The target is a cupin domain-containing protein from Bacteria, and the binder is a 63-residue minibinder.

Target sequence: MSDLPATTGDGWAASSLDELGEGPGFRKIRQAIEVEQMGVNAIVLPGRYQTGFHWHDEQEEVYFVHQGSIFFEFGDGSEISVGAGGVVRVDAQTRRRIRNEQSEEAVVVVFGAKGGYVGRDGRMAEEAADGGGAPGARAGGPLAD
Starting binder sequence: GRERKLTFYVDPDITEEKKEESKAYLKEELKGYPRHLAFAENIIDNASDEDVYPHFMQFFLED

Predicted complex (target, then binder):
């Protein structure tokens, strides 16, 4: 069980960025809610800051900009600035570095995984009541009413 | 004033003794920049955590 603050139940766990730390730095989401199938953490970046270039051997990464704007630079010389709500995919071996050019702090959430997406494995709860009739037909399936 | 650049790298295998030395150095270099110092200390404290990347920091500070 993680020592990081989280609320847990059978088959789930939850936390928040505010519970996972104060000030600039990492918010350890993966460890706090014990994610097993992917990496996920947030970083509160100080103003006027940049990383060095880095890459990974295997994991694909997705960056979600939660607050502020982040400048992404890639090893081939490509560059892009992405604001809040923005998403960026980076292949494992692609060199990347990020930069906060503004004086205000920024927040980015980073996901990483090497396993594939599992498509169409969702299920709906069985409903005894009307309105939830046969799958694919709300009112037109075998009318449960 | 003009901008100065502070560059710092944290070894993922950094020892506890070297963590304290690094923090002492950065407390001096980042006087007047408590948010940047807090960030750097967070990275130093978590340098061996497999989830923490990158370990290279470059700040652009005002003189």
């Amino acid at each position: 069980m993680s020592d990081l603050p989280a609320t847990t139940g059978d088959g789930w766990a939850a936390s928040s960025l505010d519970e996972l730390g104060e000030g600039p730095g990492f918010r350890k989401i993966r460890q706090a809610i014990e994610v097993e199938q992917m990496g996920v953490n947030a970083i509160v970046l100080p103003g006027r800051y940049q990383t060095g270039f880095h890459w990974h051997d295997e994991q694909e990464e997705v960056y979600f900009v939660h607050q502020g704007s982040i400048f992404f630079e890639f090893g081939d010389g490509s560059e892009i600035s992405v604001g809040a709500g923005g998403v960026v995919r980076v292949d494992a071996q692609t060199r990347r570095r990020i930069r906060n050019e503004q004086s205000e702090e920024a927040v980015v959430v980073v996901f990483g995984a090497k396993g594939g997406y599992v498509g169409r494995d969702g299920r709906m709860a069985e409903e005894a009541a009307d309105g939830g009739g046969a799958p694919g037909a709300r009112a037109g399936g075998p009318l449960a009413d | 004033g003009r901008e100065r650049k502070l560059t710092f790298y944290v070894d993922p295998d950094i020892t506890e003794e070297k963590k304290e030395e690094s923090k002492a150095y950065l407390k001096e270099e980042l006087k007047g920049y408590p948010r940047h110092l807090a960030f750097a200390e967070n990275i130093i404290d978590n340098a061996s955590d497999e989830d923490v990347y990158p370990h290279f920091m470059q700040f652009f500070l005002e003189d």

All structures and binding effects described here were computed, not measured; they are plausible, but they remain predictions.

The first variant carried four mutations: N42D, D51K, P54E and F56T. In the baseline, N42, on the binder's second helix, lay against the target's G25 and hydrogen-bonded to the backbone of F26. D51, in the loop after that helix, formed a salt bridge with the target's R30 and a hydrogen bond to N41. P54, in the same loop, only grazed T51, while F56, on the second strand, sat against G52. Together these changes are expected to hurt binding, so the baseline stayed as it was. D42 kept both of N42's contacts, E54 rested more firmly on T51, and T56 gained a backbone hydrogen bond with G52. K51, however, lost the salt bridge and the hydrogen bond. The likeliest reason is charge: a lysine next to the target's R30 sets positive against positive.

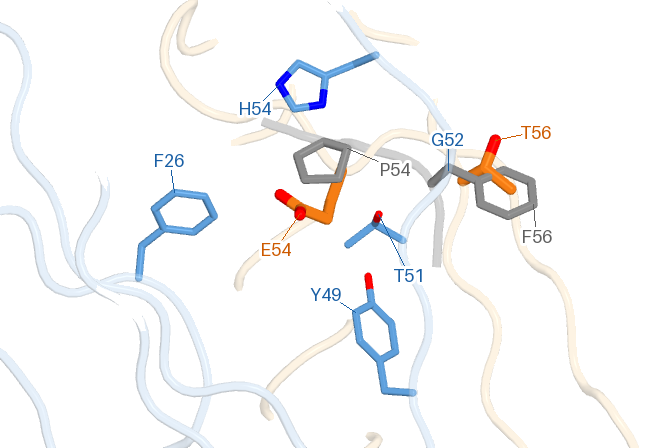
Close-up of F56T and P54E, with the old side chains in gray, the new ones in orange, and the target's F26, Y49, T51, G52 and H54 in blue. The close-ups each come from a single predicted structure, whose polar contacts are dashed; a bond that most other predictions lack is treated as absent in the text.

The next variant, built on the same baseline, combined R35E, A38L, E50L and V52A. R35, on the second helix, lay along the target's P24 and formed a salt bridge with E105. A38, on the same helix, made slight contact with P24. In the loop, E50 came loosely near R30 and V52 sat against F26. This was a poorer predicted binder, and the baseline was kept. L38 reached P24 more fully and L50 found F26, but A52 no longer held F26, and E35 now sat close to the target's E105. Two acids facing each other probably repel, which may have outweighed the extra greasy contact, though the four mutations can't be separated.

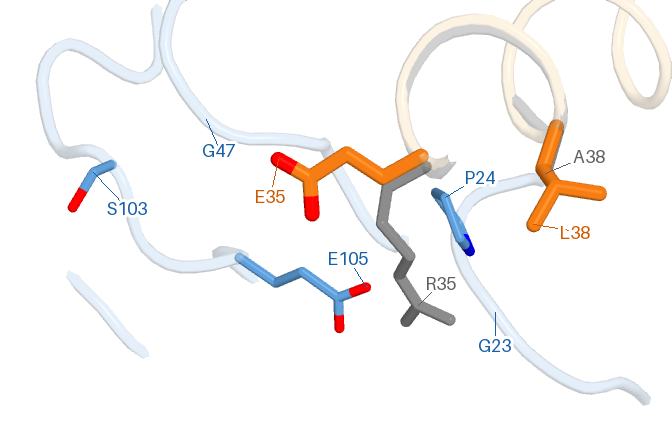
Close-up of R35E and A38L, with the target's G23, P24, G47, S103 and E105 drawn.

Another variant of the starting design tested R35M, E50R, D51E and F56K. The old residues were R35 with its salt bridge to the target's E105, E50 loosely near R30, D51 bound to R30 and N41, and F56 against G52. The predicted effect is negative, so nothing was carried forward. E51 reproduced all of D51's contacts, and K56 gained a backbone hydrogen bond with G52. M35 still covered P24 but, being uncharged, could not pair with E105, and R50 made no lasting contact. The lost R35 salt bridge is the clearest deficit, and so a reasonable suspect.

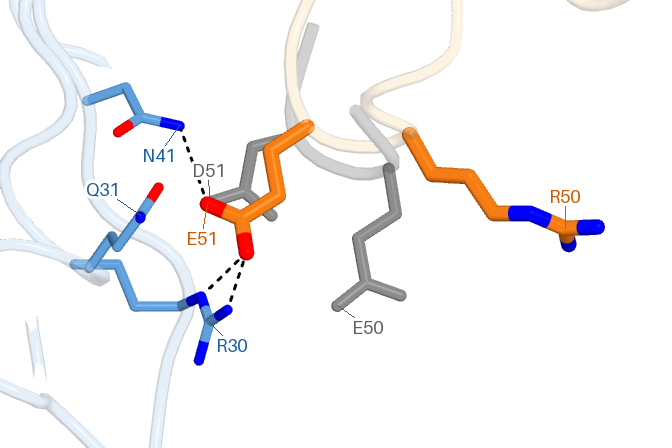
Close-up of D51E and E50R, with the target's R30, Q31 and N41 drawn.

F60A was then tried alone. F60, on the second strand, paired with the target's R48 through backbone hydrogen bonding, while its ring lay over R48 and Q50. The mutation is expected to leave binding about where it was, and the baseline remained in place. A60 kept the backbone pairing and some contact with R48, losing only the contact with Q50. Because this was a single mutation, the reading is fairly clean: in the model, the large aromatic ring at this position seems to add little beyond what the backbone already provides.

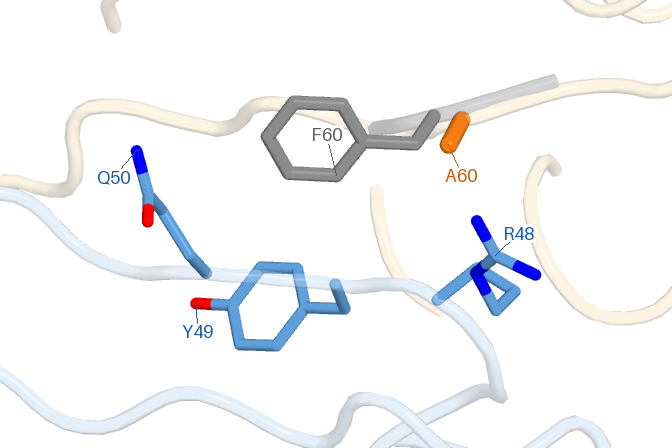
Close-up of F60A, with the target's R48, Y49 and Q50 drawn.

The following variant joined E3D, R35F, F56D and F60L. E3, on the first strand, formed a salt bridge with the target's R48. R35 paired with E105, F56 touched G52, and F60 was the strand residue paired with R48. This one is expected to be a much weaker binder, and the baseline was unchanged. The modelling gave no placement of the complex that could be trusted, so there are no new contacts to read. R35F does remove a positive charge that faced an acid, which may have contributed, but the collapse can't be assigned to any one of the four.

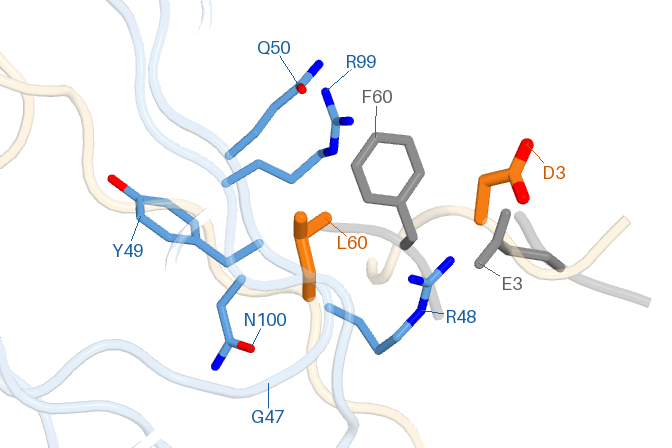
Close-up of F60L and E3D, with the variant laid onto the earlier design's pose and the target's G47, R48, Y49, Q50, R99 and N100 drawn.

Next came E3N, R35V, D51N and Y53M, again on the starting design. Three of the old residues held salt bridges: E3 with the target's R48, R35 with E105, and D51 with R30. The fourth, Y53, in the loop, lay against H54. The variant is predicted to impair binding severely, so the baseline held. Once more the model offered no dependable pose. The plausible explanation is that three charged side chains were neutralized at once, leaving R48, R30 and E105 on the target without their partners.

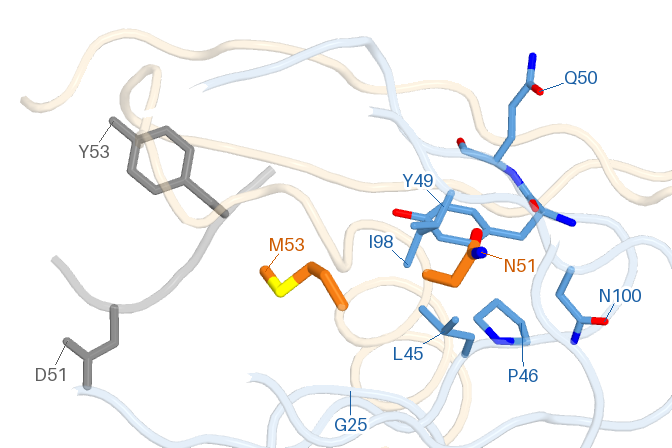
Close-up of Y53M and D51N, with the variant laid onto the earlier design's pose and the target's G25, L45, P46, Y49, Q50, I98 and N100 drawn.

A further variant carried R35F, I43V, D49N and F56E. Here R35 paired with the target's E105; I43, on the second helix, sat against F26; D49, in the loop, formed a salt bridge with K28 and a hydrogen bond to Q31; and F56 touched G52. The predicted effect is strongly negative, and the baseline did not change. With no reliable pose, the new contacts are unknown. Two of the mutations removed charges that had opposite partners on the target, K28 and E105, and that is the simplest suspicion, though not one this variant can prove.

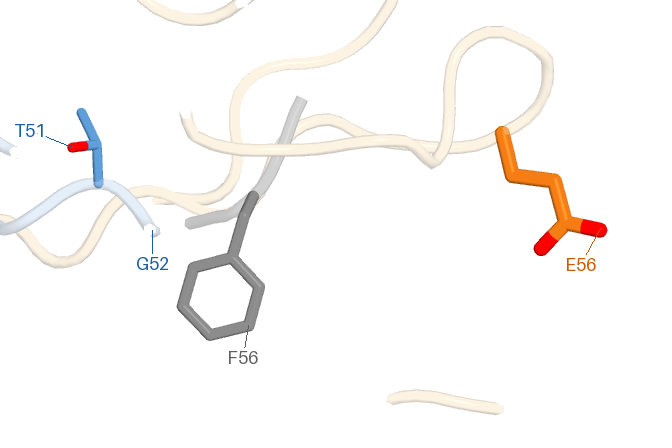
Close-up of F56E, with the variant laid onto the earlier design's pose and the target's T51 and G52 drawn.

R35H, D51E, Y53V and F60L were combined next. The baseline residues were R35 on the target's P24 and E105, D51 on R30 and N41, Y53 against H54, and F60 paired with R48 and lying over Q50. The result was a poorer predicted binder, and the baseline stood. E51 again kept every contact of D51, V53 still met H54, and L60 held the backbone pairing with R48. H35 was the weak spot, making only faint contact with P24, P46 and E105. Histidine is shorter than arginine and often uncharged, so it probably makes a poor substitute opposite E105.

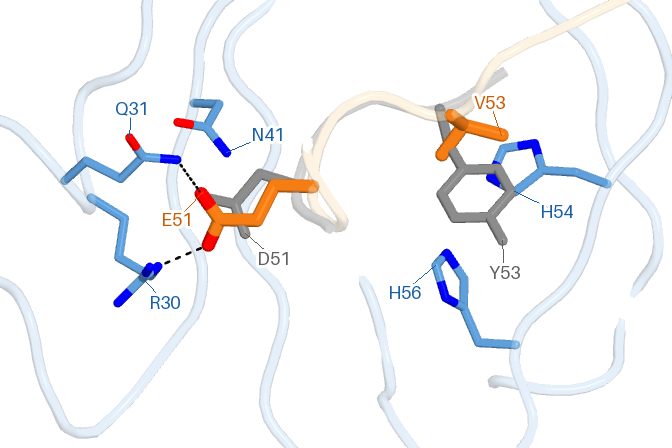
Close-up of D51E and Y53V, with the target's R30, Q31, N41, H54 and H56 drawn.

The next variant held N42Y, Y53W, Q58N and F60V. N42 touched the target's G25 and hydrogen-bonded to the backbone of F26, Y53 lay against H54, and F60 paired with R48. Q58, on the second strand, paired with Q50 through its backbone and also hydrogen-bonded with its side chain. No real change in binding is expected, so the baseline was retained. Y42 kept the hydrogen bond and added contact with F26, while W53 reached F26 and I43 as well as H54. N58 and V60 kept their backbone pairings. Elsewhere, F39 lost L45 and N46 lost its packing against K28. The larger aromatics may have bought contact that these losses cancelled.

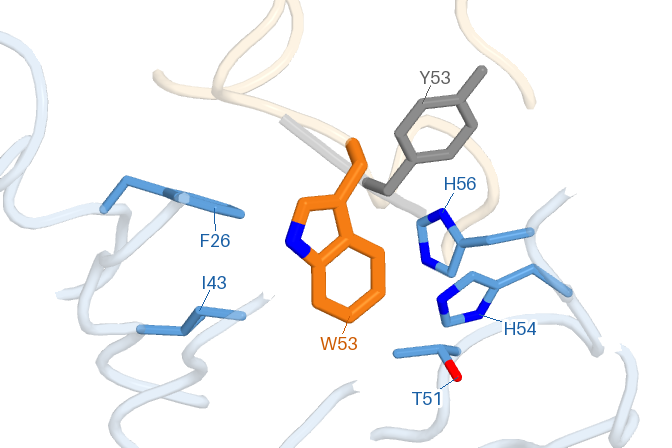
Close-up of Y53W, with the target's F26, I43, T51, H54 and H56 drawn.

Then came F39N, V52I, F59D and F60N. F39, on the second helix, had the broadest contact of any binder residue, covering the target's P24, G25, I43, L45, P46 and Y49. V52 sat on F26, F59, on the second strand, sat on Y49, and F60 paired with R48. The variant is expected to be a far weaker binder, and the baseline was kept. No trustworthy pose emerged. Putting small polar or charged side chains where phenylalanines had met a largely nonpolar surface is the probable cause, although the mutations were not tested apart.

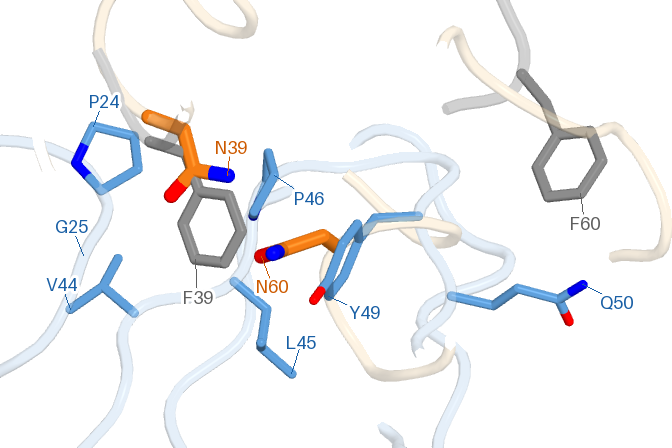
Close-up of F39N and F60N, with the variant laid onto the earlier design's pose and the target's P24, G25, V44, L45, P46, Y49 and Q50 drawn.

F56E was next made alone on the starting design. F56 had its ring against the target's G52. The mutation is predicted to improve binding, and the F56E design became the new baseline. E56 gave up the ring's contact but gained a backbone hydrogen bond with G52. That pairing may help, since glycine has no side chain for a ring to grip. It can't be sufficient, though, because T56 and K56 gained it too, in variants that fared worse alongside other mutations.

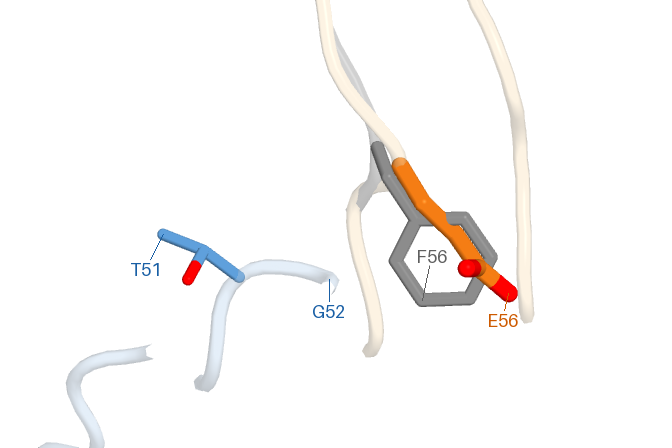
Close-up of F56E, with the target's T51 and G52 drawn.

On this new baseline, E3S, F39Y, E56R and F59H were tried together. E3 bridged to the target's R48, F39 covered its broad patch, E56 was backbone-paired with G52, and F59 lay on Y49. The predicted effect is strongly negative, so the F56E design remained the baseline. Y39 touched the same six target residues as F39, R56 kept the backbone pairing, and H59 stayed on Y49. S3 lost its contact entirely. A missing salt bridge to R48 may be part of the reason, but the contacts don't account for so large a drop.

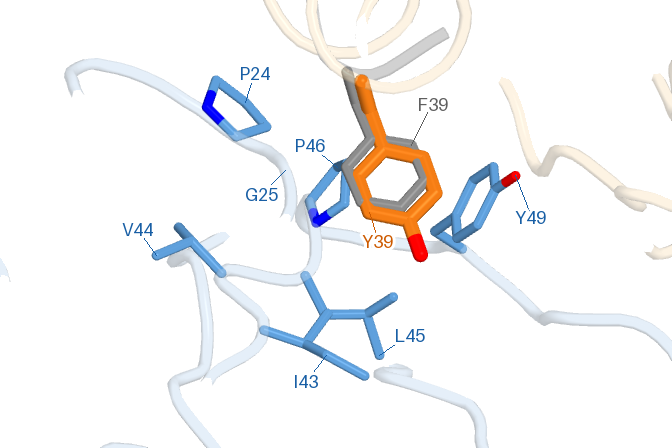
Close-up of F39Y, with the target's P24, G25, I43, V44, L45, P46 and Y49 drawn.

The next variant joined P12E, I43V, H55Q and Q58H. P12, in a loop, and H55, on the second strand, had no lasting contact with the target. I43 sat on F26, and Q58 met Q50 through both backbone and side chain. This is expected to be a stronger binder, and it replaced the F56E design as the baseline. E12 still touched nothing, V43 and Q55 made only light contact, and H58 kept the backbone pairing while losing the side-chain hydrogen bond. Elsewhere, A38 settled on P24, N46 on F26, and Y53 hydrogen-bonded to H54. None of the four mutations can be credited separately, and the contacts offer no clear reason.

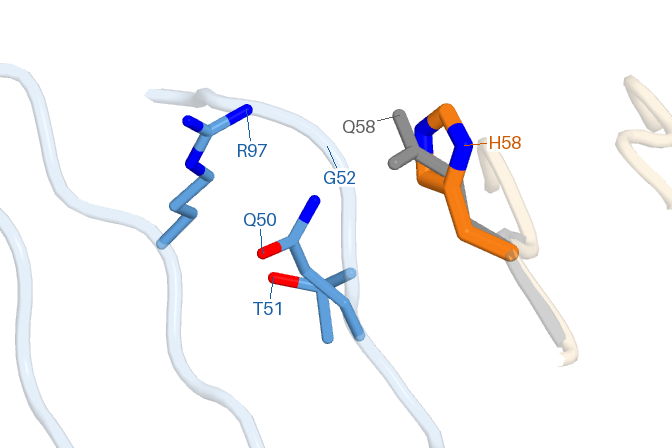
Close-up of Q58H, with the target's Q50, T51, G52 and R97 drawn.

K18E changed a single residue on the first helix, one that made no contact with the target. Binding is predicted to be essentially unchanged, and the baseline stayed. E18 touched nothing either, so even a full reversal of charge appears to matter little this far from the interface.

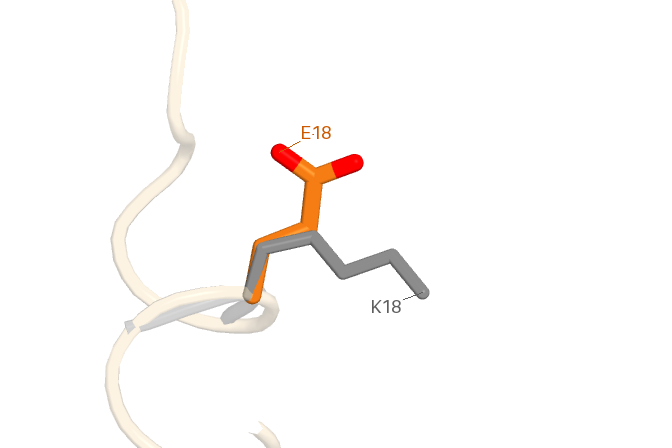
Close-up of K18E, with no target residue close enough to be drawn.

V52M was also tested alone. V52, in the loop, sat against the target's F26. The computed effect is neutral, so the baseline was not replaced. M52 stayed on F26 and V43 now reached it too, while A38 lost P24 and N46 lost F26. One flexible nonpolar side chain probably does much the same job as another here.

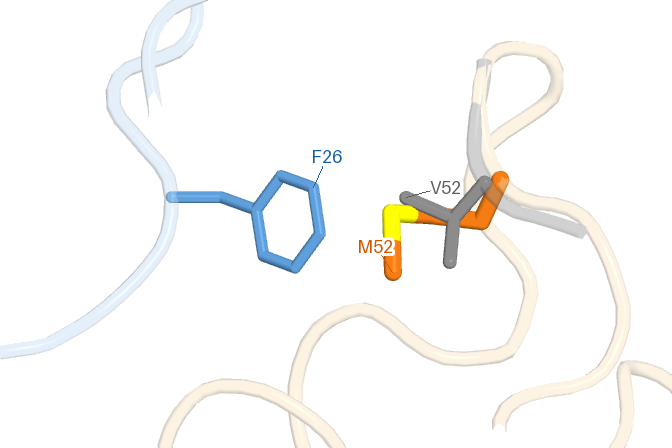
Close-up of V52M, with the target's F26 drawn.

S48T altered a loop residue that did not touch the target. It is expected to bind about as well as the baseline, which was kept. T48 made no contact, yet A38, N46 and Y53 lost the contacts they had gained when P12E, I43V, H55Q and Q58H came in. As the prediction barely moved, those small contacts were probably not what made that variant better.

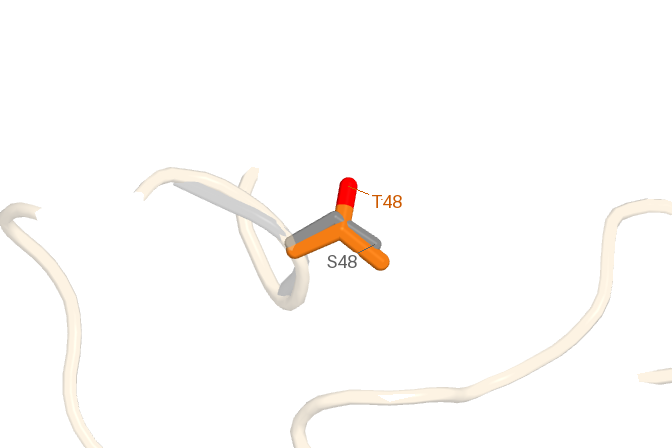
Close-up of S48T, with no target residue close enough to be drawn.

The best predicted design is therefore the starting binder with F56E, P12E, I43V, H55Q and Q58H.

Best design sequence: GRERKLTFYVDEDITEEKKEESKAYLKEELKGYPRHLAFAENVIDNASDEDVYPQEMHFFLED

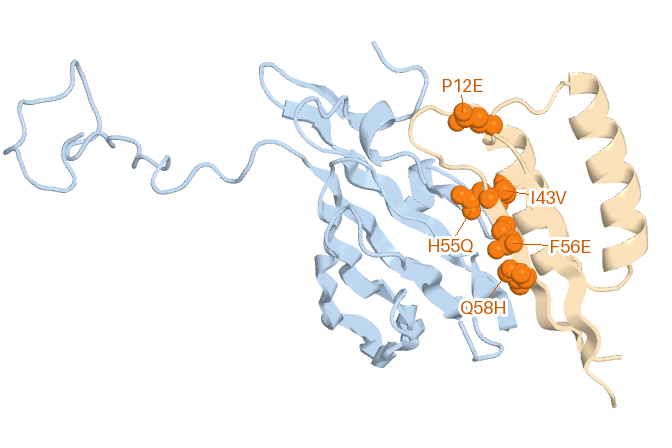
The whole final complex, with the target in pale blue, the binder in pale orange, and the side chains that differ from the start shown as orange spheres.

Taken together, the predictions favor a binder that answers this target's charges and covers its nonpolar patch. Position 35 wants a positive, arginine-like side chain opposite the target's E105: E, M, F, V and H there all appeared in poorer variants, though never alone. Position 3 seems to want an acid facing R48, and glutamate is the safest choice, since D, N and S all came in variants that fell badly. At 51, keep an acid for R30 and N41; glutamate preserved the contacts, while lysine sets up a clash of charge. D49, facing K28, is best left acidic, on thinner evidence.

F39 is the nonpolar center, and a large aromatic belongs there. Asparagine looks risky, and even tyrosine came with a large drop that its contacts don't explain. F59, on Y49, is also best left alone. Position 52 needs something nonpolar for F26, with valine and methionine about equal. Position 53 can be tyrosine, and tryptophan was tolerated in company.

On the second strand, backbone pairing with R48, Q50 and G52 seems to count for more than side-chain bulk. Alanine sufficed at 60, and glutamate is favored at 56, the one improvement traced to a single mutation. Above all, avoid stripping several charged partners at once, or putting like charges face to face.